Side-chain edits in a minibinder against a RiboL-PSP-HEPN domain-containing protein

The surface that the binder covers on its target, a RiboL-PSP-HEPN domain-containing protein, is built mostly from helices, with a few loop residues. It presents aromatic and aliphatic side chains alongside both acidic and basic ones. Nothing here is measured: every structure, contact and outcome is a prediction.

Target sequence: MKSIDSVQLFQKIDSVISDIKSFTLPQSATTYLAKFLVVYICGIYEEIIESTITEMVKNLNKNEVSNFVKKSLDKLFRNPNMDKIIELFSMFENQTWMAELKNLSQSSKTALNSIVENKNSLAHGQSLSMMTISDIENYYIQSKIVIEKIDDLLLQ

Starting binder sequence: DELERLKRLFRKLFEDVRERLRRRSGDGDGDGEEIEKAIRKILKVAEKIADAQEEAEKKKKKKKKDDDDDDDD

Structure prediction before any mutation:
Amino acid sequence: MKSIDSVQLFQKIDSVISDIKSFTLPQSATTYLAKFLVVYICGIYEEIIESTITEMVKNLNKNEVSNFVKKSLDKLFRNPNMDKIIELFSMFENQTWMAELKNLSQSSKTALNSIVENKNSLAHGQSLSMMTISDIENYYIQSKIVIEKIDDLLLQ
Amino acid sequence: DELERLKRLFRKLFEDVRERLRRRSGDGDGDGEEIEKAIRKILKVAEKIADAQEEAEKKKKKKKKDDDDDDDD
Repeated sequence: MKSIDSVQLFQKIDSVISDIKSFTLPQSATTYLAKFLVVYICGIYEEIIESTITEMVKNLNKNEVSNFVKKSLDKLFRNPNMDKIIELFSMFENQTWMAELKNLSQSSKTALNSIVENKNSLAHGQSLSMMTISDIENYYIQSKIVIEKIDDLLLQ
Repeated sequence: DELERLKRLFRKLFEDVRERLRRRSGDGDGDGEEIEKAIRKILKVAEKIADAQEEAEKKKKKKKKDDDDDDDD
């Protein structure tokens, strides 16, 4: 992974998970922390993807374009499941990038989709699926492979 | 000490999530508002859990410090 910002953002997730695991908590507290963790991971994934694209565009030395791209992504790119990522990346018209994203393991794609689906359930007032902190940590470990691939492709 | 760390964790998570939702709230996004409401409820519950634990610890310390026997008062 090539972006310093992406490394620091993943470290924030790692730190939160480590802190949660360092506590002896009642089940009610772990239920609420699981909900926070899902929203937190999803938001960080959005930020990594946007900042990596913005960093790529900044390397062209046109601040007006990178500002426009950043503001456009802030408005348009949400809920980064695999379908949204593929839709976004199709606009670059890079067949190699598209093939690399589609060839990612099914387990990493499913883990990413599960995190985003659980965040969306909160937005609609629905109960989360019965995810534990351990389940979310496993989905994070697998889904971050997708985010790391994006960083590698964009910042070659 | 552990309780203080838990309060800081919930507050840190809440502030980070709220800041990300604000950057995207220019259109009055309904999903962002519902997520913020859910997170705000979660923070209130965390504060109640912390207050209940602090009260229980205060009662345990008072009981241990003062009494071998009952208080003379």

The binder has 73 residues, arranged as two helices joined by a loop, and at the start it cannot be placed on the target with confidence. Each step modifies the best design so far. Edited residues always belong to the binder, and target residues are marked as such.

Step 1. After Glu2 to Leu and Arg20 to Ser, the binder is predicted to hold the target more loosely than the starting design does. Both edits remove a charge from the first helix. Neither design has a reliable placement, so contacts cannot explain the decline.

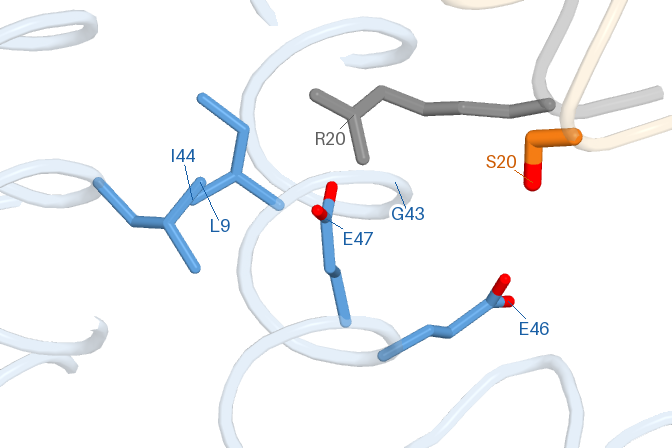
Arg20 to Ser near target Ile44, Glu46 and Glu47, with the old side chain in gray, the new one in orange and target residues in blue. Dashes in these pictures mark polar contacts in a single prediction; the text goes by what most predictions agree on, which may be fewer bonds.

Step 2. With Leu6 to Asp, Asp16 to Trp, Arg20 to Ser and Val45 to Ile, the modelled complex seems more loosely bound. Its geometry remains uncertain. Aspartate is charged and suits a helix less well than leucine, which may contribute, but the four effects cannot be separated.

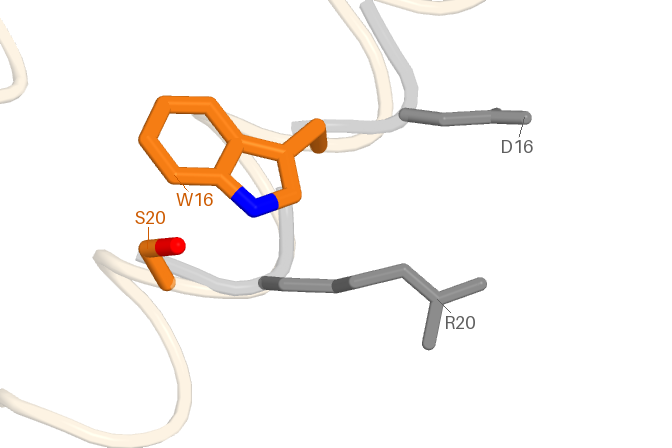
Arg20 to Ser and Asp16 to Trp, with the old binder superimposed on the new pose.

Step 3. Consider Leu6 to Ile and Ile42 to Lys. Relative to the starting design, predicted affinity is lowered. The first helix gains a side chain that branches near the backbone, and the second gains a positive charge, but no trustworthy contacts show which matters.

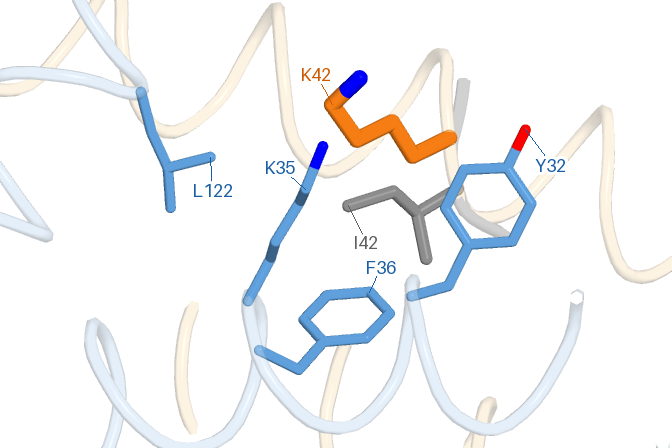
Ile42 to Lys, with target Tyr32, Lys35, Phe36 and Leu122.

Step 4. After Arg5 to Ile and Val17 to Ala, the binder is expected to grip the target more loosely than the starting design does. The first helix loses a charge at one position and nonpolar bulk at another. The binder still finds no definite position, leaving the cause open.

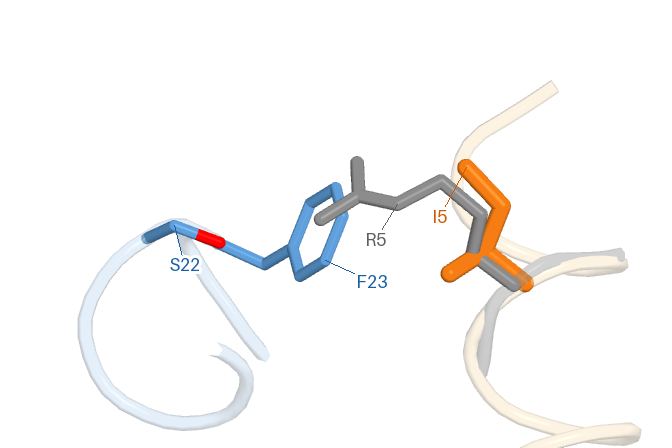
Arg5 to Ile beside target Ser22 and Phe23.

Step 5. With Arg20 to Lys and Ile49 to Thr, the computed complex appears more loosely bound. Lysine keeps the charge of arginine with fewer hydrogen-bond donors, and threonine makes the second helix more polar. Again there is no dependable interface to interpret.

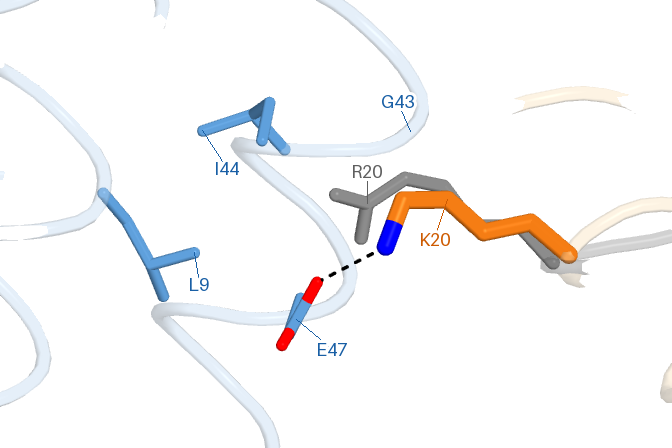
Arg20 to Lys, with target Leu9, Gly43, Ile44 and Glu47.

Step 6. Consider Arg24 to Gly and Ile42 to Lys. Predicted affinity falls below that of the starting design. Glycine may loosen the end of the first helix, although the binding mode is unresolved. Lys42 has now appeared in two unfavorable variants, each time with another edit.

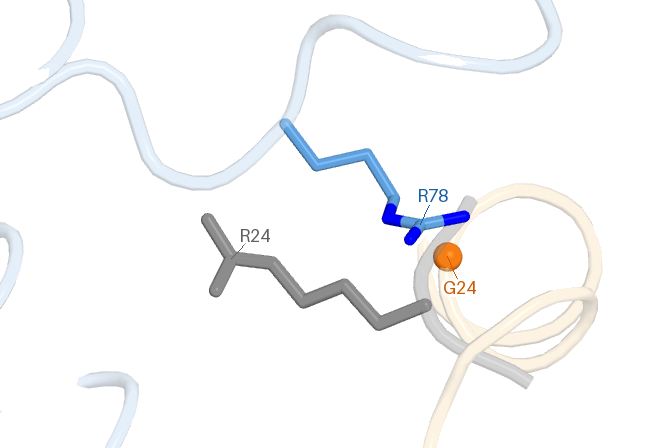
Arg24 to Gly near target Arg78, with the old binder superimposed on the new pose.

Step 7. After Glu2 to Arg, Leu13 to Ile, Arg24 to Gln and Asp27 to Glu, the binder's predicted hold on the target is looser than that of the starting design. Charge and shape change along the first helix and loop, but the placement is too uncertain to supply a reason. The starting sequence remains the best design so far.

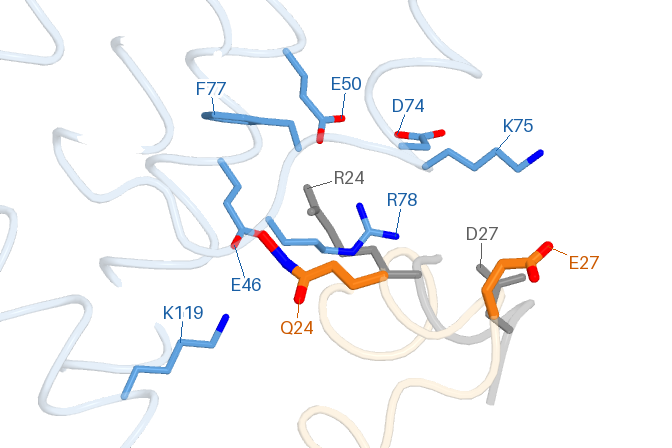
Arg24 to Gln and Asp27 to Glu, with target residues including Glu46, Glu50, Asp74 and Arg78.

Step 8. With Val17 to Asn and Glu34 to Ala, the modelled complex seems more tightly bound. The binder, previously unplaced, now takes a well-defined position. In the first helix, Asn17 hydrogen-bonds to the backbone of target Phe36 and Tyr40 and rests against target Val39 and Tyr40. In the second, Ala34 meets target Ala123. The amide plausibly fixes the helix in a way valine cannot, while alanine may fit a close nonpolar contact better than glutamate. Neither edit is tested alone, and both are carried forward.

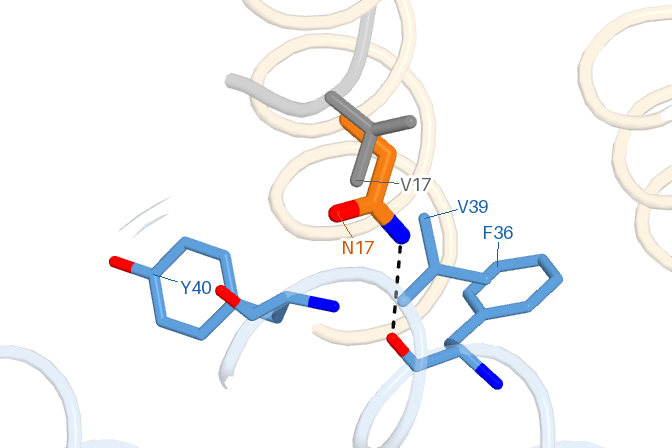
Val17 to Asn, with target Phe36, Val39 and Tyr40.

Step 9. Consider Glu2 to Phe, Arg5 to Ile, Asp16 to Trp and Asp29 to Gln. Relative to the best design so far, predicted affinity is greatly lowered, and the defined placement is lost. Beforehand, Glu2 and Arg5 both touch target Phe23 and hydrogen-bond to the target's Thr24 backbone and Ser22, respectively. Asp16 lies against target Tyr40, and Asp29 in the loop forms a salt bridge with target Arg78. Added hydrophobic surface apparently cannot replace these polar interactions, and the edits are dropped.

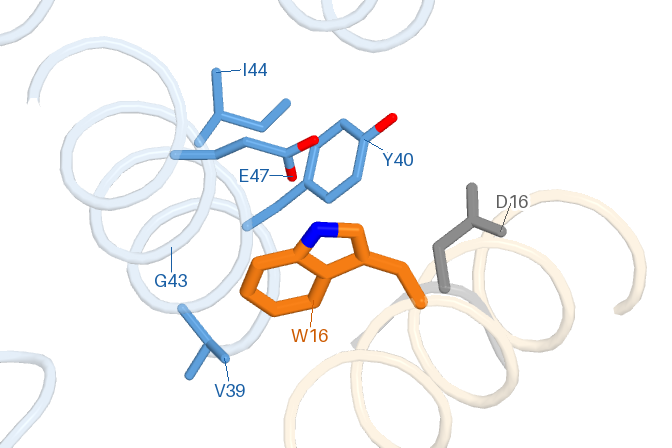
Asp16 to Trp, with target residues including Val39, Tyr40 and Ile44.

Step 10. After Ile39 to Leu and Ile42 to Asp, the binder is predicted to hold the target far more tightly than the best design so far does. Both positions lie in the second helix. Ile39 reaches only target Phe36, whereas Leu39 also reaches target Lys35 and Val39. Asp42 keeps the isoleucine's contacts with target Tyr32 and Phe36 and turns simple packing against target Lys35 into a salt bridge. Binder Leu43 also comes to touch target Phe36. Better shape and charge matching probably contribute, in unknown shares, and both edits are kept. In hindsight, repulsion from target Lys35 may have counted against Lys42 in steps 3 and 6.

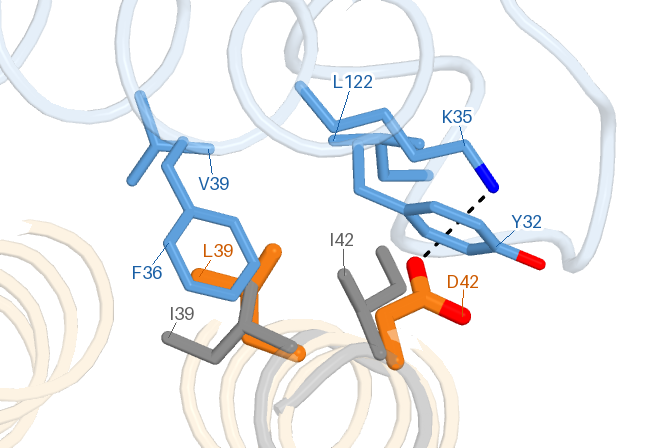
Ile42 to Asp and Ile39 to Leu, with target Tyr32, Lys35, Phe36 and Val39.

Step 11. With Glu2 to Leu, Leu9 to Val, Leu13 to His and Arg20 to Gln, the computed complex seems much more loosely bound, and its arrangement becomes uncertain. In the best design so far, Leu9 lies against target Asp19, Ile20, Phe23 and Leu33, and Leu13 against target Val16, Phe36 and Tyr40. A shorter valine and a polar histidine would likely fill this largely nonpolar surface poorly. The edits also remove Glu2, which hydrogen-bonds to the backbone of target Thr24, and the charge that pairs Arg20 with target Glu47. None is retained.

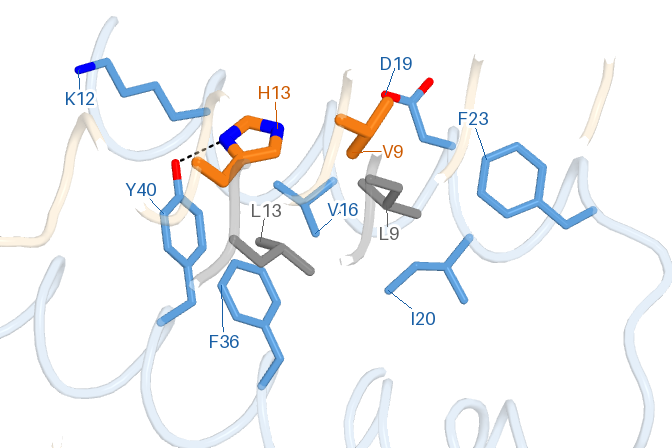
Leu13 to His and Leu9 to Val, with target residues including Val16, Phe23, Phe36 and Tyr40.

Step 12. Consider Arg24 to Phe and Ala34 to Pro. Expected affinity is lowered relative to the best design so far. Arg24 forms salt bridges with target Glu46 and Glu50. Phe24 touches target Glu47 and Glu50 and keeps the backbone hydrogen bond to target Arg78, but offers this acidic patch no countercharge. Pro34 still meets target Ala123, though proline may disturb the second helix. Either change could account for the loss, and both are discarded.

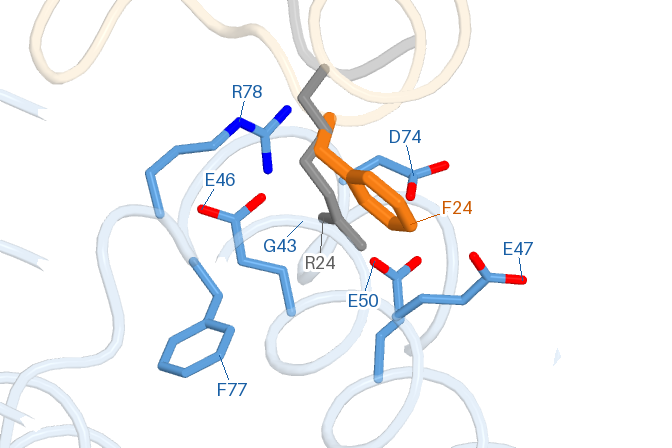
Arg24 to Phe, with target residues including Glu46, Glu47, Glu50 and Arg78.

Step 13. After Arg5 to Lys, Asn17 to Ser, Arg23 to Lys and Lys65 to Gly, the modelled binder holds on more loosely than the best design so far does. Lys5 stays against target Phe23 but loses the hydrogen bond to target Ser22. Ser17 only grazes target Phe36, Val39 and Tyr40, and seems too short to bond to the backbone there. Lys23 gives up the salt bridge with target Glu47 and sits near the like charge of target Lys70, while position 65 has no lasting contact in either form. Binder Phe14 gains target Phe36, but binder Leu9 and Arg20 lose target Ile20 and Ile44, respectively. The lost polar bonds are a plausible cause, and the edits are dropped.

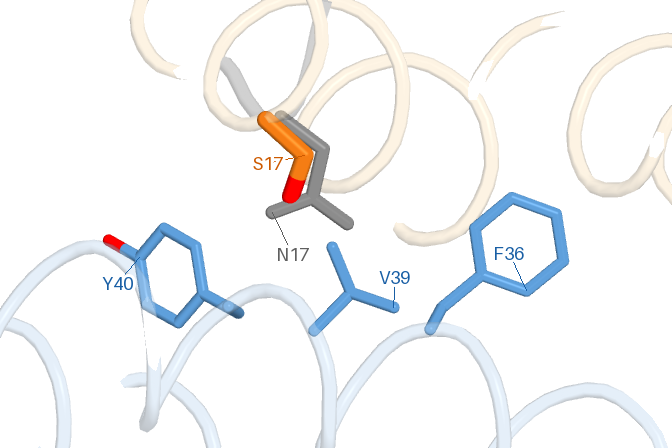
Asn17 to Ser, with target Phe36, Val39 and Tyr40.

Step 14. With Leu9 to Thr and Leu39 to Ile, the predicted complex is much more loosely bound. Thr9 keeps target Phe23 but no longer reaches target Asp19, Ile20 or Leu33. Ile39 retreats to target Phe36 alone, and binder Phe10 loses target Tyr32. Both new side chains branch near the backbone and appear to lack the reach of leucine, thinning the packing of both helices. The leucines stay.

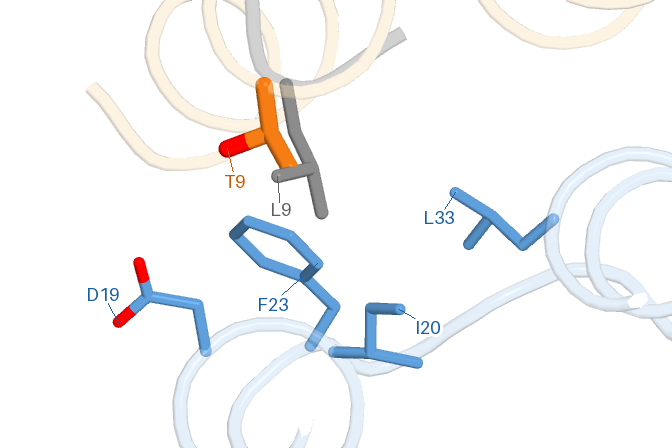
Leu9 to Thr, with target Asp19, Ile20, Phe23 and Leu33.

Step 15. Consider Phe10 to Val, Asn17 to Ser, Arg23 to Asn and Arg24 to Lys. Computed affinity falls far below that of the best design so far. Phe10 spans target Tyr32, Leu33 and Phe36, whereas Val10 reaches only the last. Ser17 again lacks the hydrogen bonds of asparagine, and Asn23 trades the salt bridge with target Glu47 for a faint touch on target Asp74. Lys24 no longer pairs with target Glu46, but still does with target Glu50, and it bonds to the backbone of target Leu73 and Phe77. Neighboring packing shows both gains and losses. The missing ring and polar anchors likely outweigh the gains, and the set is rejected.

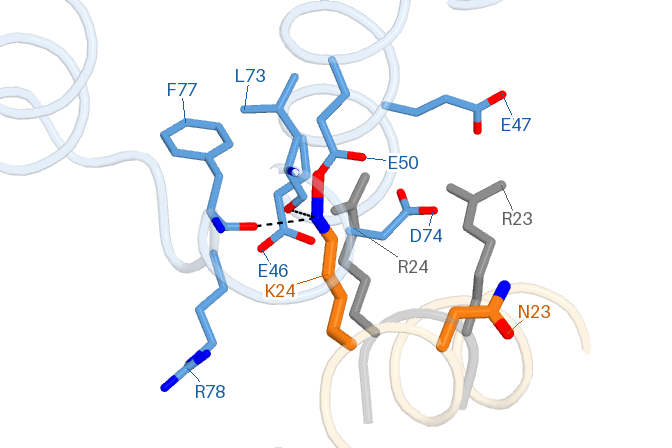
Arg24 to Lys and Arg23 to Asn, with target residues including Glu47, Glu50, Leu73, Asp74 and Phe77.

Step 16. After Arg23 to Lys and Asp27 to Tyr, the binder is predicted to hold the target about as tightly as the best design so far does. Lys23 exchanges the salt bridge with target Glu47 for bridges with target Glu50 and Asp74, though it lies near target Lys70. Loop position 27 makes no persistent contact before or after. Target Arg78 loses its hydrogen bond to the backbone of binder Arg24 and its salt bridge with binder Asp29. Gains and losses may cancel, and the edits are not adopted.

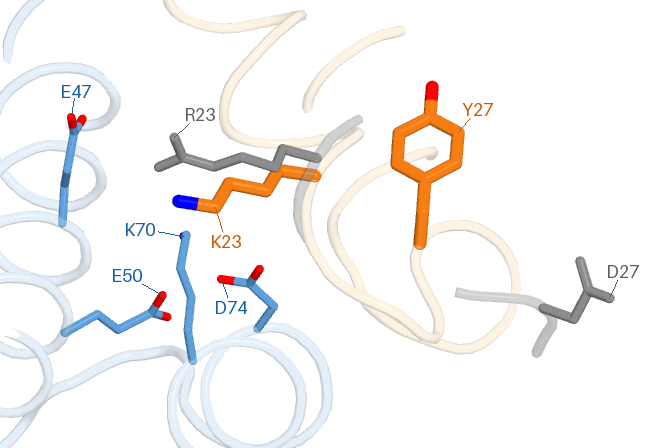
Arg23 to Lys and Asp27 to Tyr, with target Glu47, Glu50, Lys70 and Asp74.

Step 17. With Glu2 to Asp, Arg24 to Lys, Ala46 to Val and Glu55 to Ala, the modelled complex seems more tightly bound. Asp2 preserves the contacts with target Phe23 and Thr24. Lys24 touches target Glu46 without the former salt bridge, retains the bonds to target Glu50 and Arg78, and adds hydrogen bonds to the backbone of target Leu73 and Phe77. Val46 offers target Tyr32 more nonpolar surface than alanine does, and position 55 has no steady partner. Binder Leu6 and Phe14 gain target Pro26 and Phe36, respectively, while binder Leu9 loses target Ile20 and binder Leu43 loses target Phe36. The new hydrogen bonds and larger valine may explain the gain, but no edit is isolated. The presence of Lys24 here suggests that it was not the main liability in step 15. All four edits are kept.

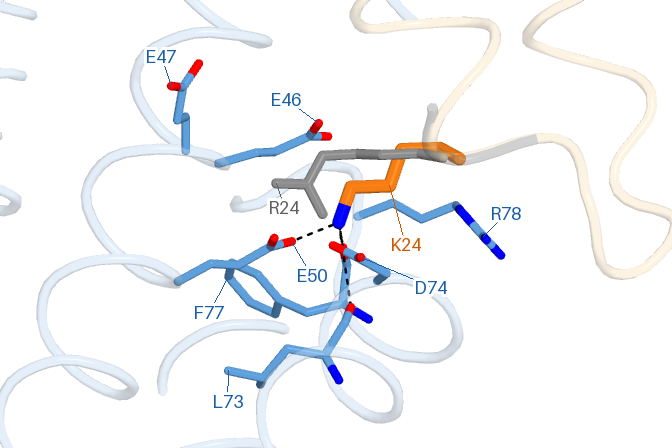
Arg24 to Lys, with target residues including Glu46, Glu50, Leu73, Phe77 and Arg78.

The best design overall combines the edits of steps 8, 10 and 17. It has a confidently modelled interface and is predicted to bind far more tightly than the starting design.

Final binder sequence: DDLERLKRLFRKLFEDNRERLRRKSGDGDGDGEAIEKALRKDLKVVEKIADAQEAAEKKKKKKKKDDDDDDDD

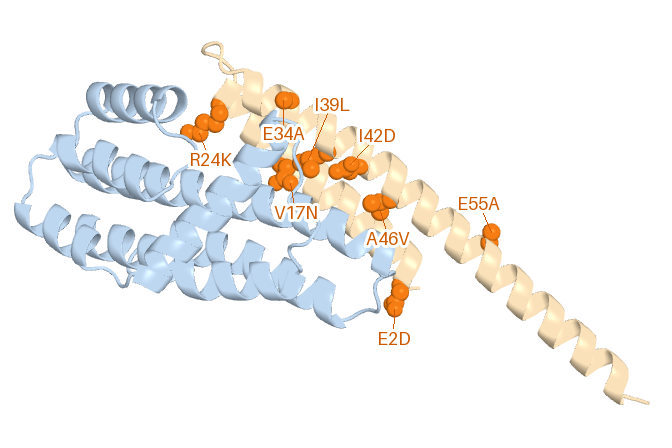
The whole final complex, with the target in pale blue, the binder in pale orange and side chains that differ from the start as orange spheres.

Against this target, the predictions favor a nonpolar core with enough reach to cover target Phe23, Tyr32, Leu33, Phe36, Val39 and Tyr40. The binder supplies it through leucines at 9, 13 and 39 and phenylalanine at 10, supported by Leu6, Phe14, Ile35 and Val46, with a small alanine at 34 facing target Ala123. They also favor two polar residues amid this packing: asparagine at 17, bonded to the target backbone, and aspartate at 42, paired with target Lys35.

Around the core, the favored binder has hydrogen-bonding side chains at 2 and 5, positive ones at 20, 23 and 24 facing target Glu47 and Glu50, and loop aspartates facing target Arg78. The predictions disfavor variants that shorten the core's nonpolar side chains or make them polar, put serine at 17 or lysine at 42, or replace bonded charges at the rim with hydrophobic groups. Because every step combines edits, these preferences are firmer as a pattern than at any single position.